The starting design is a 124-residue nanobody that rests all three of its CDR loops against a DsbA family protein.

Target sequence: MNAPLTLVEYGDYQCPYCGAAYPEVKKVQKNLGPELRFVFRNFPLTNIHEHAMTAAETAEAAAVQQKFWPMHDFLYEHQAGLGDPNIALSYAKKLGLDTQKFEREIAQHTYQKRIKEDFMSGVKSGVNGTPTFYVNGVRHDGEAVAKALIEALGNSKQ

Starting design: QVQLQESGGGLVQAGDSLRLSCAASGRTRGIFSMGWFRQAPGKEREFVAGIILIFGPTHYADFVKGRFTISRDNVKNTVYLQMNSLKPEDTAVYYCAAGRNLLGLDKEELYEYWGQGTQVTVSS

Structure prediction before any mutation:
């Protein structure tokens, strides 16, 4: 739609700092409501986070079945359990996903190319760690907390 | 606390190929990038090629012109520089570098760890 504000996050589902930012982003979304478009792009730091790629693949497998945001939220809310595939599968069943398709796509790495595209777009945009936020296309170098993000979004209006 | 060991250098004729290897050991879990730099006698060290160890994006100096390829072993902290169509101008000590940078693959100041170098000599 016609949201005047855009917040982009490059994130890693296993990153503790992204986990800490997750409730802050929820506060931003609650505060700004329909004025905000929130975009999440995968930036899995696979050399240090063993389960980050599989978590990103899990979210994308849910996305093609129209359940990206519920799965995205679940992965951060259960960050400590990312090493157990049965937790995400159980939630996929609860969401009504075609779980045979869901499991097959994760095992075959069906969405790894899309995740690579997100990662590459982050590198080209100057992402050097997670989380990294862009406020109306401008990298936010301040704190990843609701107050700072809301202020940056407000200041970015012309 | 990260050790880099280059190998594969030597004396070759113009037009020949060489493959350089760089093995990283020690506390390598925060290394996001590896690269190759070179220094000819009397010149400043210059960037050759770099790679991000996540998904393997690469960057090359303009003088490479498709002659060199950087690659990595998927299960080891080892990178390679395949050098084809070598010219006498490629004669230099080649250094492996590693760092925590995801940006500036061509910026030598961003790399924390350096090998001792391997000599490549290309005779005409």
């Amino acid at each position: 739609m016609n949201a005047p504000l855009t917040l982009v996050e490059y994130g890693d589902y296993q990153c503790p700092y992204c986990g800490a930012a997750y409730p802050e982003v929820k506060k931003v979304q609650k505060n700004l409501g329909p004025e905000l478009r929130f975009v999440f792009r995968n930036f899995p730091l696979t050399n240090i986070h063993e389960h980050a790629m599989t978590a990103a693949e899990t979210a994308e497998a849910a996305a093609v079945q129209q359940k990206f945001w519920p799965m995205h939220d679940f992965l951060y809310e259960h960050q400590a359990g990312l090493g157990d595939p049965n937790i995400a599968l159980s939630y996929a069943k609860k969401l009504g996903l075609d779980t045979q398709k869901f499991e097959r796509e994760i095992a075959q790495h069906t969405y790894q190319k899309r995740i690579k595209e997100d990662f590459m777009s982050g590198v080209k945009s100057g992402v050097n760690g997670t989380p990294t936020f862009y406020v109306n296309g401008v990298r936010h170098d301040g704190e990843a907390v609701a107050k700072a993000l809301i202020e940056a979004l407000g200041n970015s209006k012309q | 606390q990260v050790q880099l060991q280059e190998s594969g250098g030597g004396l070759v004729q113009a037009g020949d190929s060489l493959r350089l290897s760089c093995a990283a050991s020690g506390r390598t879990r925060g290394i996001f990038s590896m690269g190759w730099f070179r220094q000819a006698p009397g010149k400043e060290r210059e960037f050759v090629a770099g790679i991000i160890l996540i998904f393997g994006p690469t960057h090359y100096a303009d003088f490479v012109k498709g002659r060199f390829t950087i690659s990595r072993d998927n299960v080891k902290n080892t990178v390679y520089l395949q050098m084809n169509s070598l010219k006498p101008e490629d004669t230099a000590v080649y250094y492996c570098a590693a760092g925590r940078n995801l940006l500036g693959l061509d910026k030598e100041e961003l790399y924390e760890y350096w090998g001792q170098g391997t000599q490549v000599t290309v005779s005409s």

The structures described here, like every gain or loss in binding, are computational estimates rather than measurements. Numbering is sequential along each chain and follows no antibody scheme.

In CDR1, I31 and F32 meet the target loop carrying N47 and I48. In CDR2, I52, I54, F55 and P57 cover a largely helical, hydrophobic patch around target F119. In CDR3, L102 and L103 lie against target loop residues F43, G126 and N128.

The first design is R29->S/I52->L. Binder R29 only grazes target I48, whereas I52 packs against target F119 and V123. The predicted outcome, relative to the starting design, is a loss. S29 makes no lasting contact and L52 only brushes its partners, suggesting that leucine fits this surface less closely, although either substitution could be responsible.

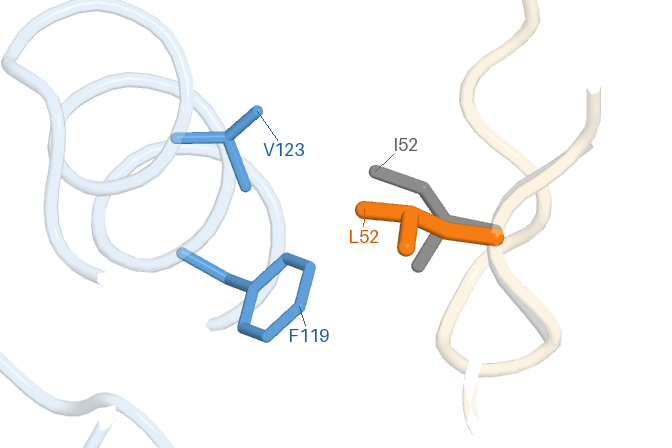
I52->L beside target F119 and V123, with the old side chain gray, the new one orange and target residues blue. Only one of the repeated predictions is pictured each time, with dashes for its possible hydrogen bonds; a bond that most other predictions lack is treated as absent in the text.

In G30->L/F32->T/L103->F, the original G30 skims target N47 and I48, F32 rests on both, and L103 lies on target G126 and N128. This variant's modelled binding is far weaker than that of the starting design. It cannot be placed reliably on the target, so no new contacts are available to explain the loss.

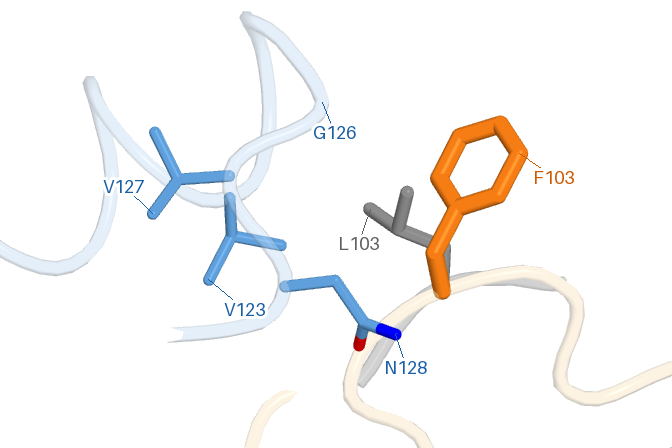
L103->F with target V123, G126, V127 and N128.

I31->P/F32->R alters I31, which has a backbone hydrogen bond to target N47, and F32, which covers target N47 and I48. Computed binding comes out far weaker than for the starting design, and no dependable pose emerges. Proline lacks an amide hydrogen and restricts the backbone, which may disturb CDR1, but its effect cannot be separated from that of arginine.

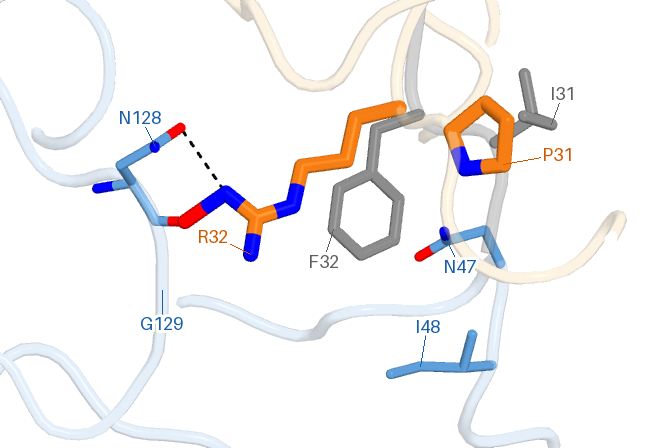
I31->P/F32->R near target N47, I48 and N128.

I31->N/I52->Y again replaces the residue bonded to target N47, together with the isoleucine on target F119 and V123. Against the starting design, the predicted result is a large loss. The binder's placement becomes uncertain; tyrosine may be too bulky for position 52, though the CDR1 substitution could matter as much.

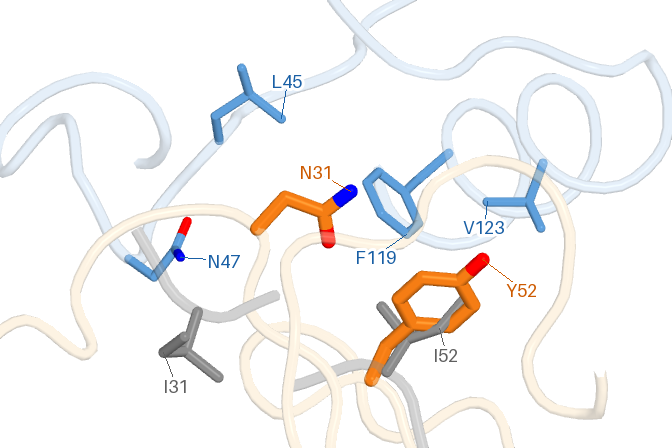
I31->N/I52->Y laid onto the earlier design's pose, with target N47, F119 and V123.

L102->I/L103->Q changes the CDR3 leucines, the first touching target F43 and N128, the second G126 and N128. Binding of this variant is predicted to be stronger than that of the starting design. I102 keeps its packing partners, and both new residues form backbone hydrogen bonds to target N128. Q103 also lies along target G126, V127 and N128 and hydrogen-bonds to the backbone of V123 and V127. Its amide plausibly satisfies exposed main-chain groups that leucine could only cover. Both substitutions are carried forward.

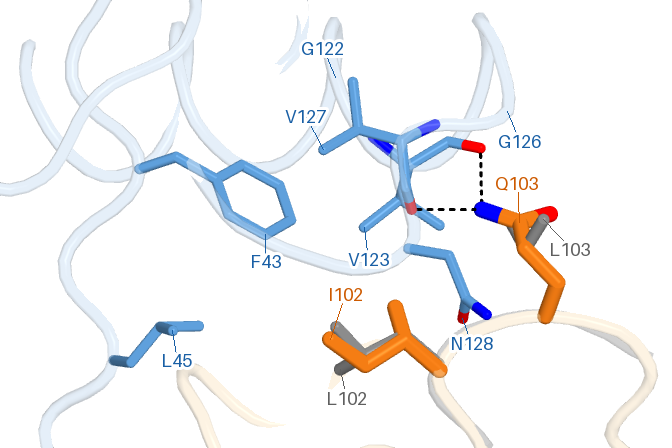
L102->I/L103->Q among target F43, V123, G126, V127 and N128.

R100->Y/I102->L/Q103->N replaces that pair, which holds target F43 and the segment from V123 to N128, along with R100, which has no stable contact. Modelled binding comes out far weaker than for the best design so far. Y100 finds no partner, L102 lacks the backbone bond to target N128, and N103 bonds to the backbone of target G126 and V127 while losing V123 and N128. Asparagine, one methylene shorter than glutamine, may be unable to span the segment.

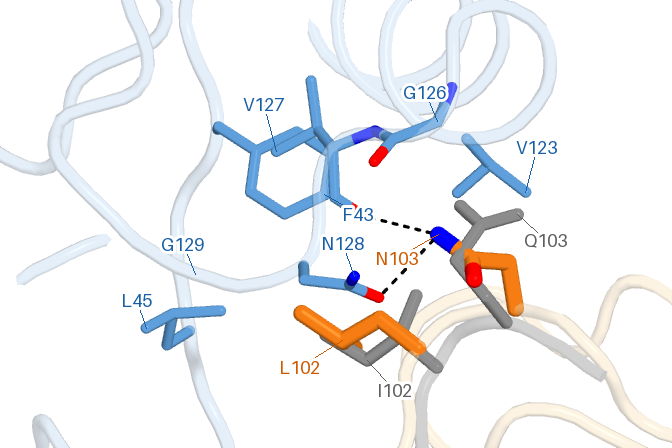
I102->L/Q103->N with target F43, V123, G126, V127 and N128.

I31->T/F32->Y/I102->E affects the CDR1 residues on target N47 and I48 and the isoleucine on target F43 and N128. The computed outcome, compared with the best design so far, is a large loss. No trustworthy pose results. A charged glutamate beside target F43 could be costly, but the CDR1 substitutions may also contribute.

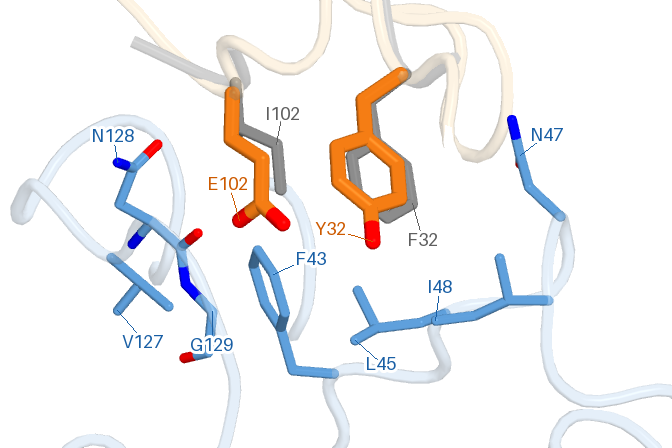
F32->Y/I102->E laid onto the earlier design's pose, with target F43, N47, I48 and N128.

The next design is R29->L/F55->V/P57->M. In the best design so far, R29 touches target I48 and bonds to its backbone, F55 sits among target M53, I115, K116 and F119, and P57 meets F119 and M120. The variant's predicted binding is far weaker, and its position is unresolved. Valine probably cannot fill the space of the phenyl ring, and losing proline may loosen CDR2.

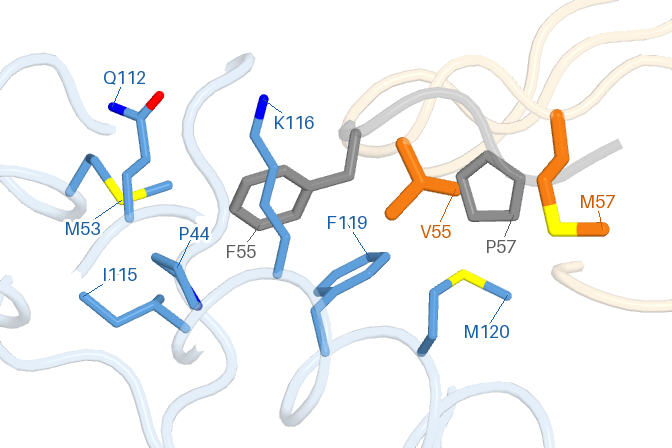
F55->V/P57->M with target M53, I115, K116, F119 and M120.

R29->K/G56->D exchanges the arginine bonded to target I48 and a glycine with no persistent contact. Computed binding comes out stronger than for the best design so far. K29 still packs against I48, without the hydrogen bond, and D56 has no steady partner, so the contacts do not explain the gain. Both substitutions are kept.

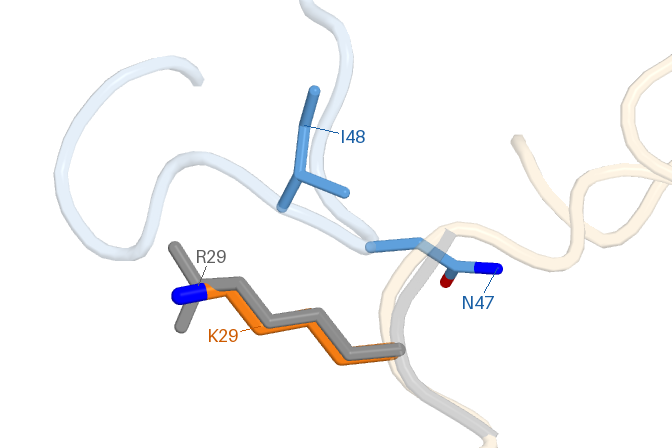
R29->K beside target N47 and I48.

I54->S/I102->G removes one isoleucine from target L45 and F119 and another from target F43 and N128. Relative to the best design so far, the predicted outcome is a large loss. The binder shifts: S54 retains target L45 and bonds to the backbone of T46 and N47, while G102 forms a main-chain bond with target T130. Other CDR2 contacts appear, but binder I52 leaves target F119 and V123, and binder F32 leaves N47. The new polar bonds apparently do not repay the lost hydrophobic packing.

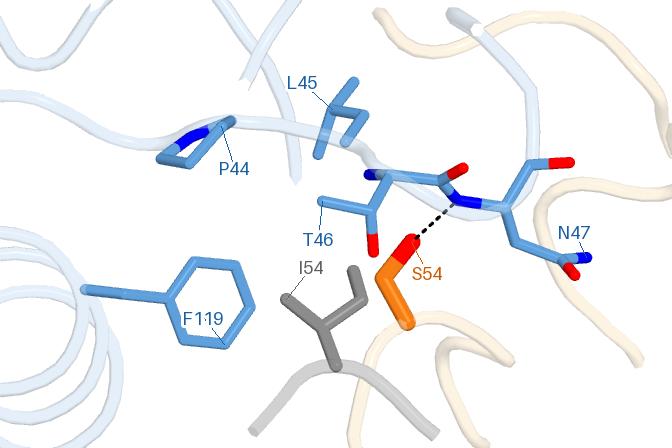
I54->S with target L45, T46, N47 and F119.

In G30->H/I54->L/F55->M, the outgoing G30 grazes target N47 and I48, I54 bridges target L45 and F119, and F55 occupies the site between target M53, I115, K116 and F119. This variant's modelled binding is far weaker than that of the best design so far. H30 rests on target I48, L54 adds T46 and N47, and M55 trades I115 for P44. Target F119 gains binder P57 but loses I52. The shapes of isoleucine and the aromatic ring may matter more than the breadth of contact.

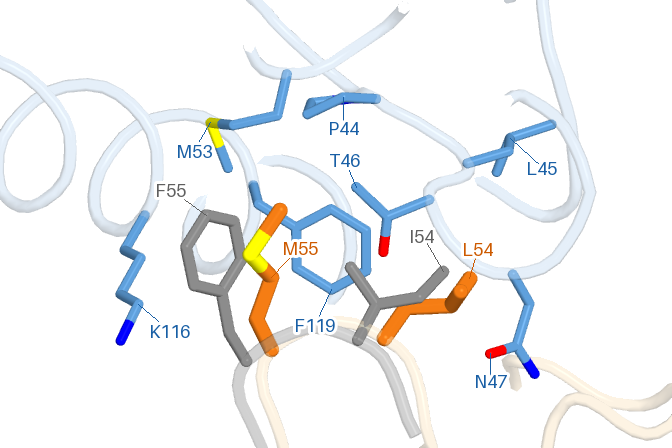
I54->L/F55->M with target P44, L45, M53, K116 and F119.

F32->V/R100->Y/E108->P changes F32, now against target L45, N47 and I48, and two CDR3 residues without stable contacts. Predicted binding comes out stronger than for the best design so far. V32 touches only target N47, and neither Y100 nor P108 engages the target steadily. However, binder N101 gains a hydrogen bond to target N128, and I102 reaches target V123, suggesting that CDR3 settles more closely. No single substitution can be credited, and all three are carried forward.

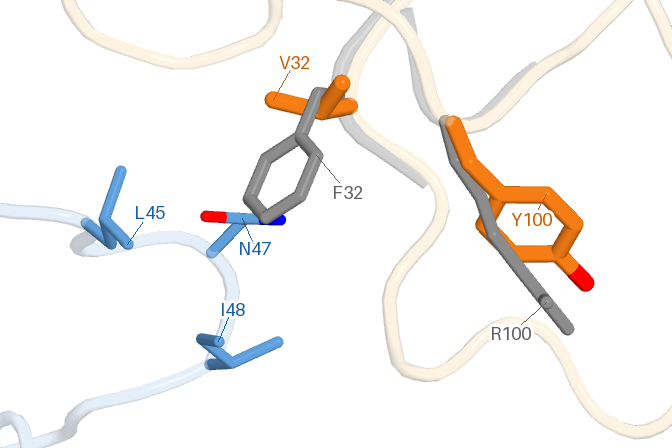
F32->V/R100->Y with target L45, N47 and I48.

F55->I/N101->V replaces the ring among target M53, I115, K116 and F119 and the asparagine bonded to target N128. The computed outcome against the best design so far is a large loss, with no reliable pose. Isoleucine lacks the ring's broad face and the valine side chain cannot hydrogen-bond, so both loops may lose their hold.

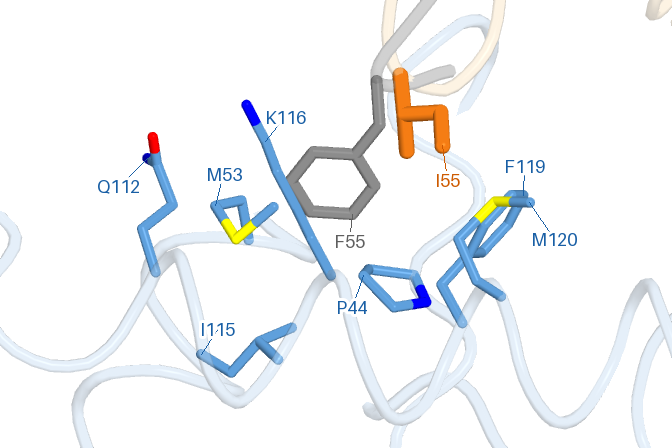
F55->I with target M53, I115, K116 and F119.

I102->L/Q103->N is now made with Y100 already in place. I102 contacts target F43, V123 and N128, while Q103 bonds to V123, V127 and N128. The variant's predicted binding is weaker than that of the best design so far. L102 keeps its backbone bond to target N128 this time, but both it and binder I52 lose V123, and N103 retains only the bond to V127. This again suggests that the shorter amide lacks reach.

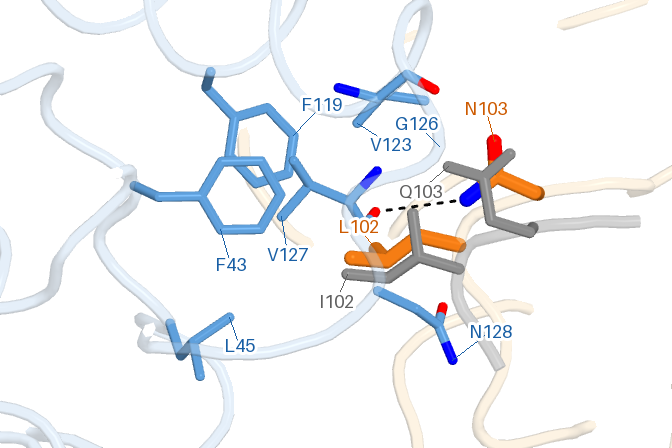
I102->L/Q103->N with target F43, F119, V123, V127 and N128.

I102->L/Q103->H alters the same pair on target F43 and the segment from V123 to N128. Modelled binding comes out weaker than for the best design so far. H103 packs against target V123, G126 and N128 but hydrogen-bonds only to the backbone of V127. Binder L102 and I52 again miss V123, so the shared leucine may be as responsible as the loss of glutamine.

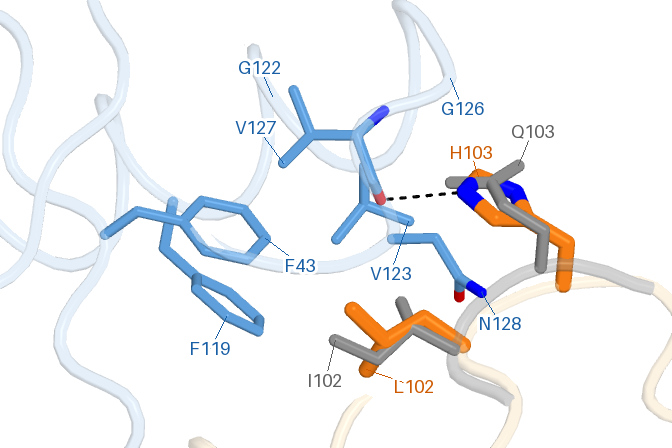
I102->L/Q103->H with target F43, V123, G126, V127 and N128.

The best design overall carries R29->K/F32->V/G56->D/R100->Y/L102->I/L103->Q/E108->P. It is predicted to bind far better than the starting design, and its interface is modelled with confidence.

Final design: QVQLQESGGGLVQAGDSLRLSCAASGRTKGIVSMGWFRQAPGKEREFVAGIILIFDPTHYADFVKGRFTISRDNVKNTVYLQMNSLKPEDTAVYYCAAGYNIQGLDKPELYEYWGQGTQVTVSS

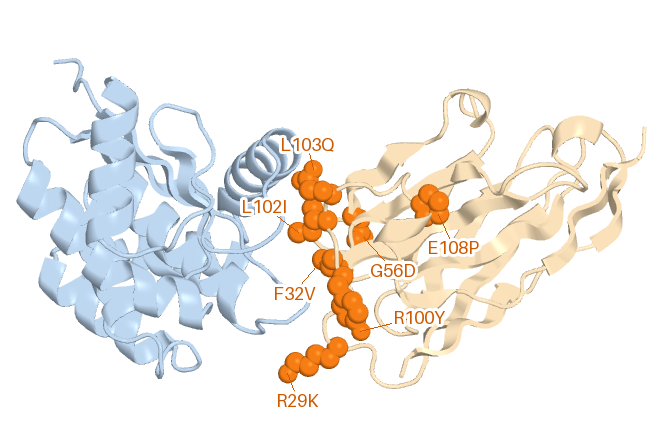
The final complex, with the target pale blue, the binder pale orange and side chains that differ from the start as orange spheres.

Against this target, the predictions favor a closely fitted hydrophobic CDR2 and a CDR3 that combines packing with hydrogen bonds. In CDR2, this means branched I52 and I54 around target F119, aromatic F55 among target M53, I115, K116 and F119, and P57 on target M120. In CDR3, it means polar N101 at target N128, hydrophobic I102 between target F43 and V123, and the long amide of Q103 reaching the target backbone at V123 and V127. CDR1 accommodates lysine at 29 and valine at 32, although every design altering binder G30 or I31 fares much worse. The predictions disfavor replacing the ring at binder position 55, reshaping the isoleucines at 52 and 54, placing glycine or glutamate at 102, and exchanging glutamine for asparagine or histidine at 103. Because substitutions always occur in combination, each of these preferences remains an inference.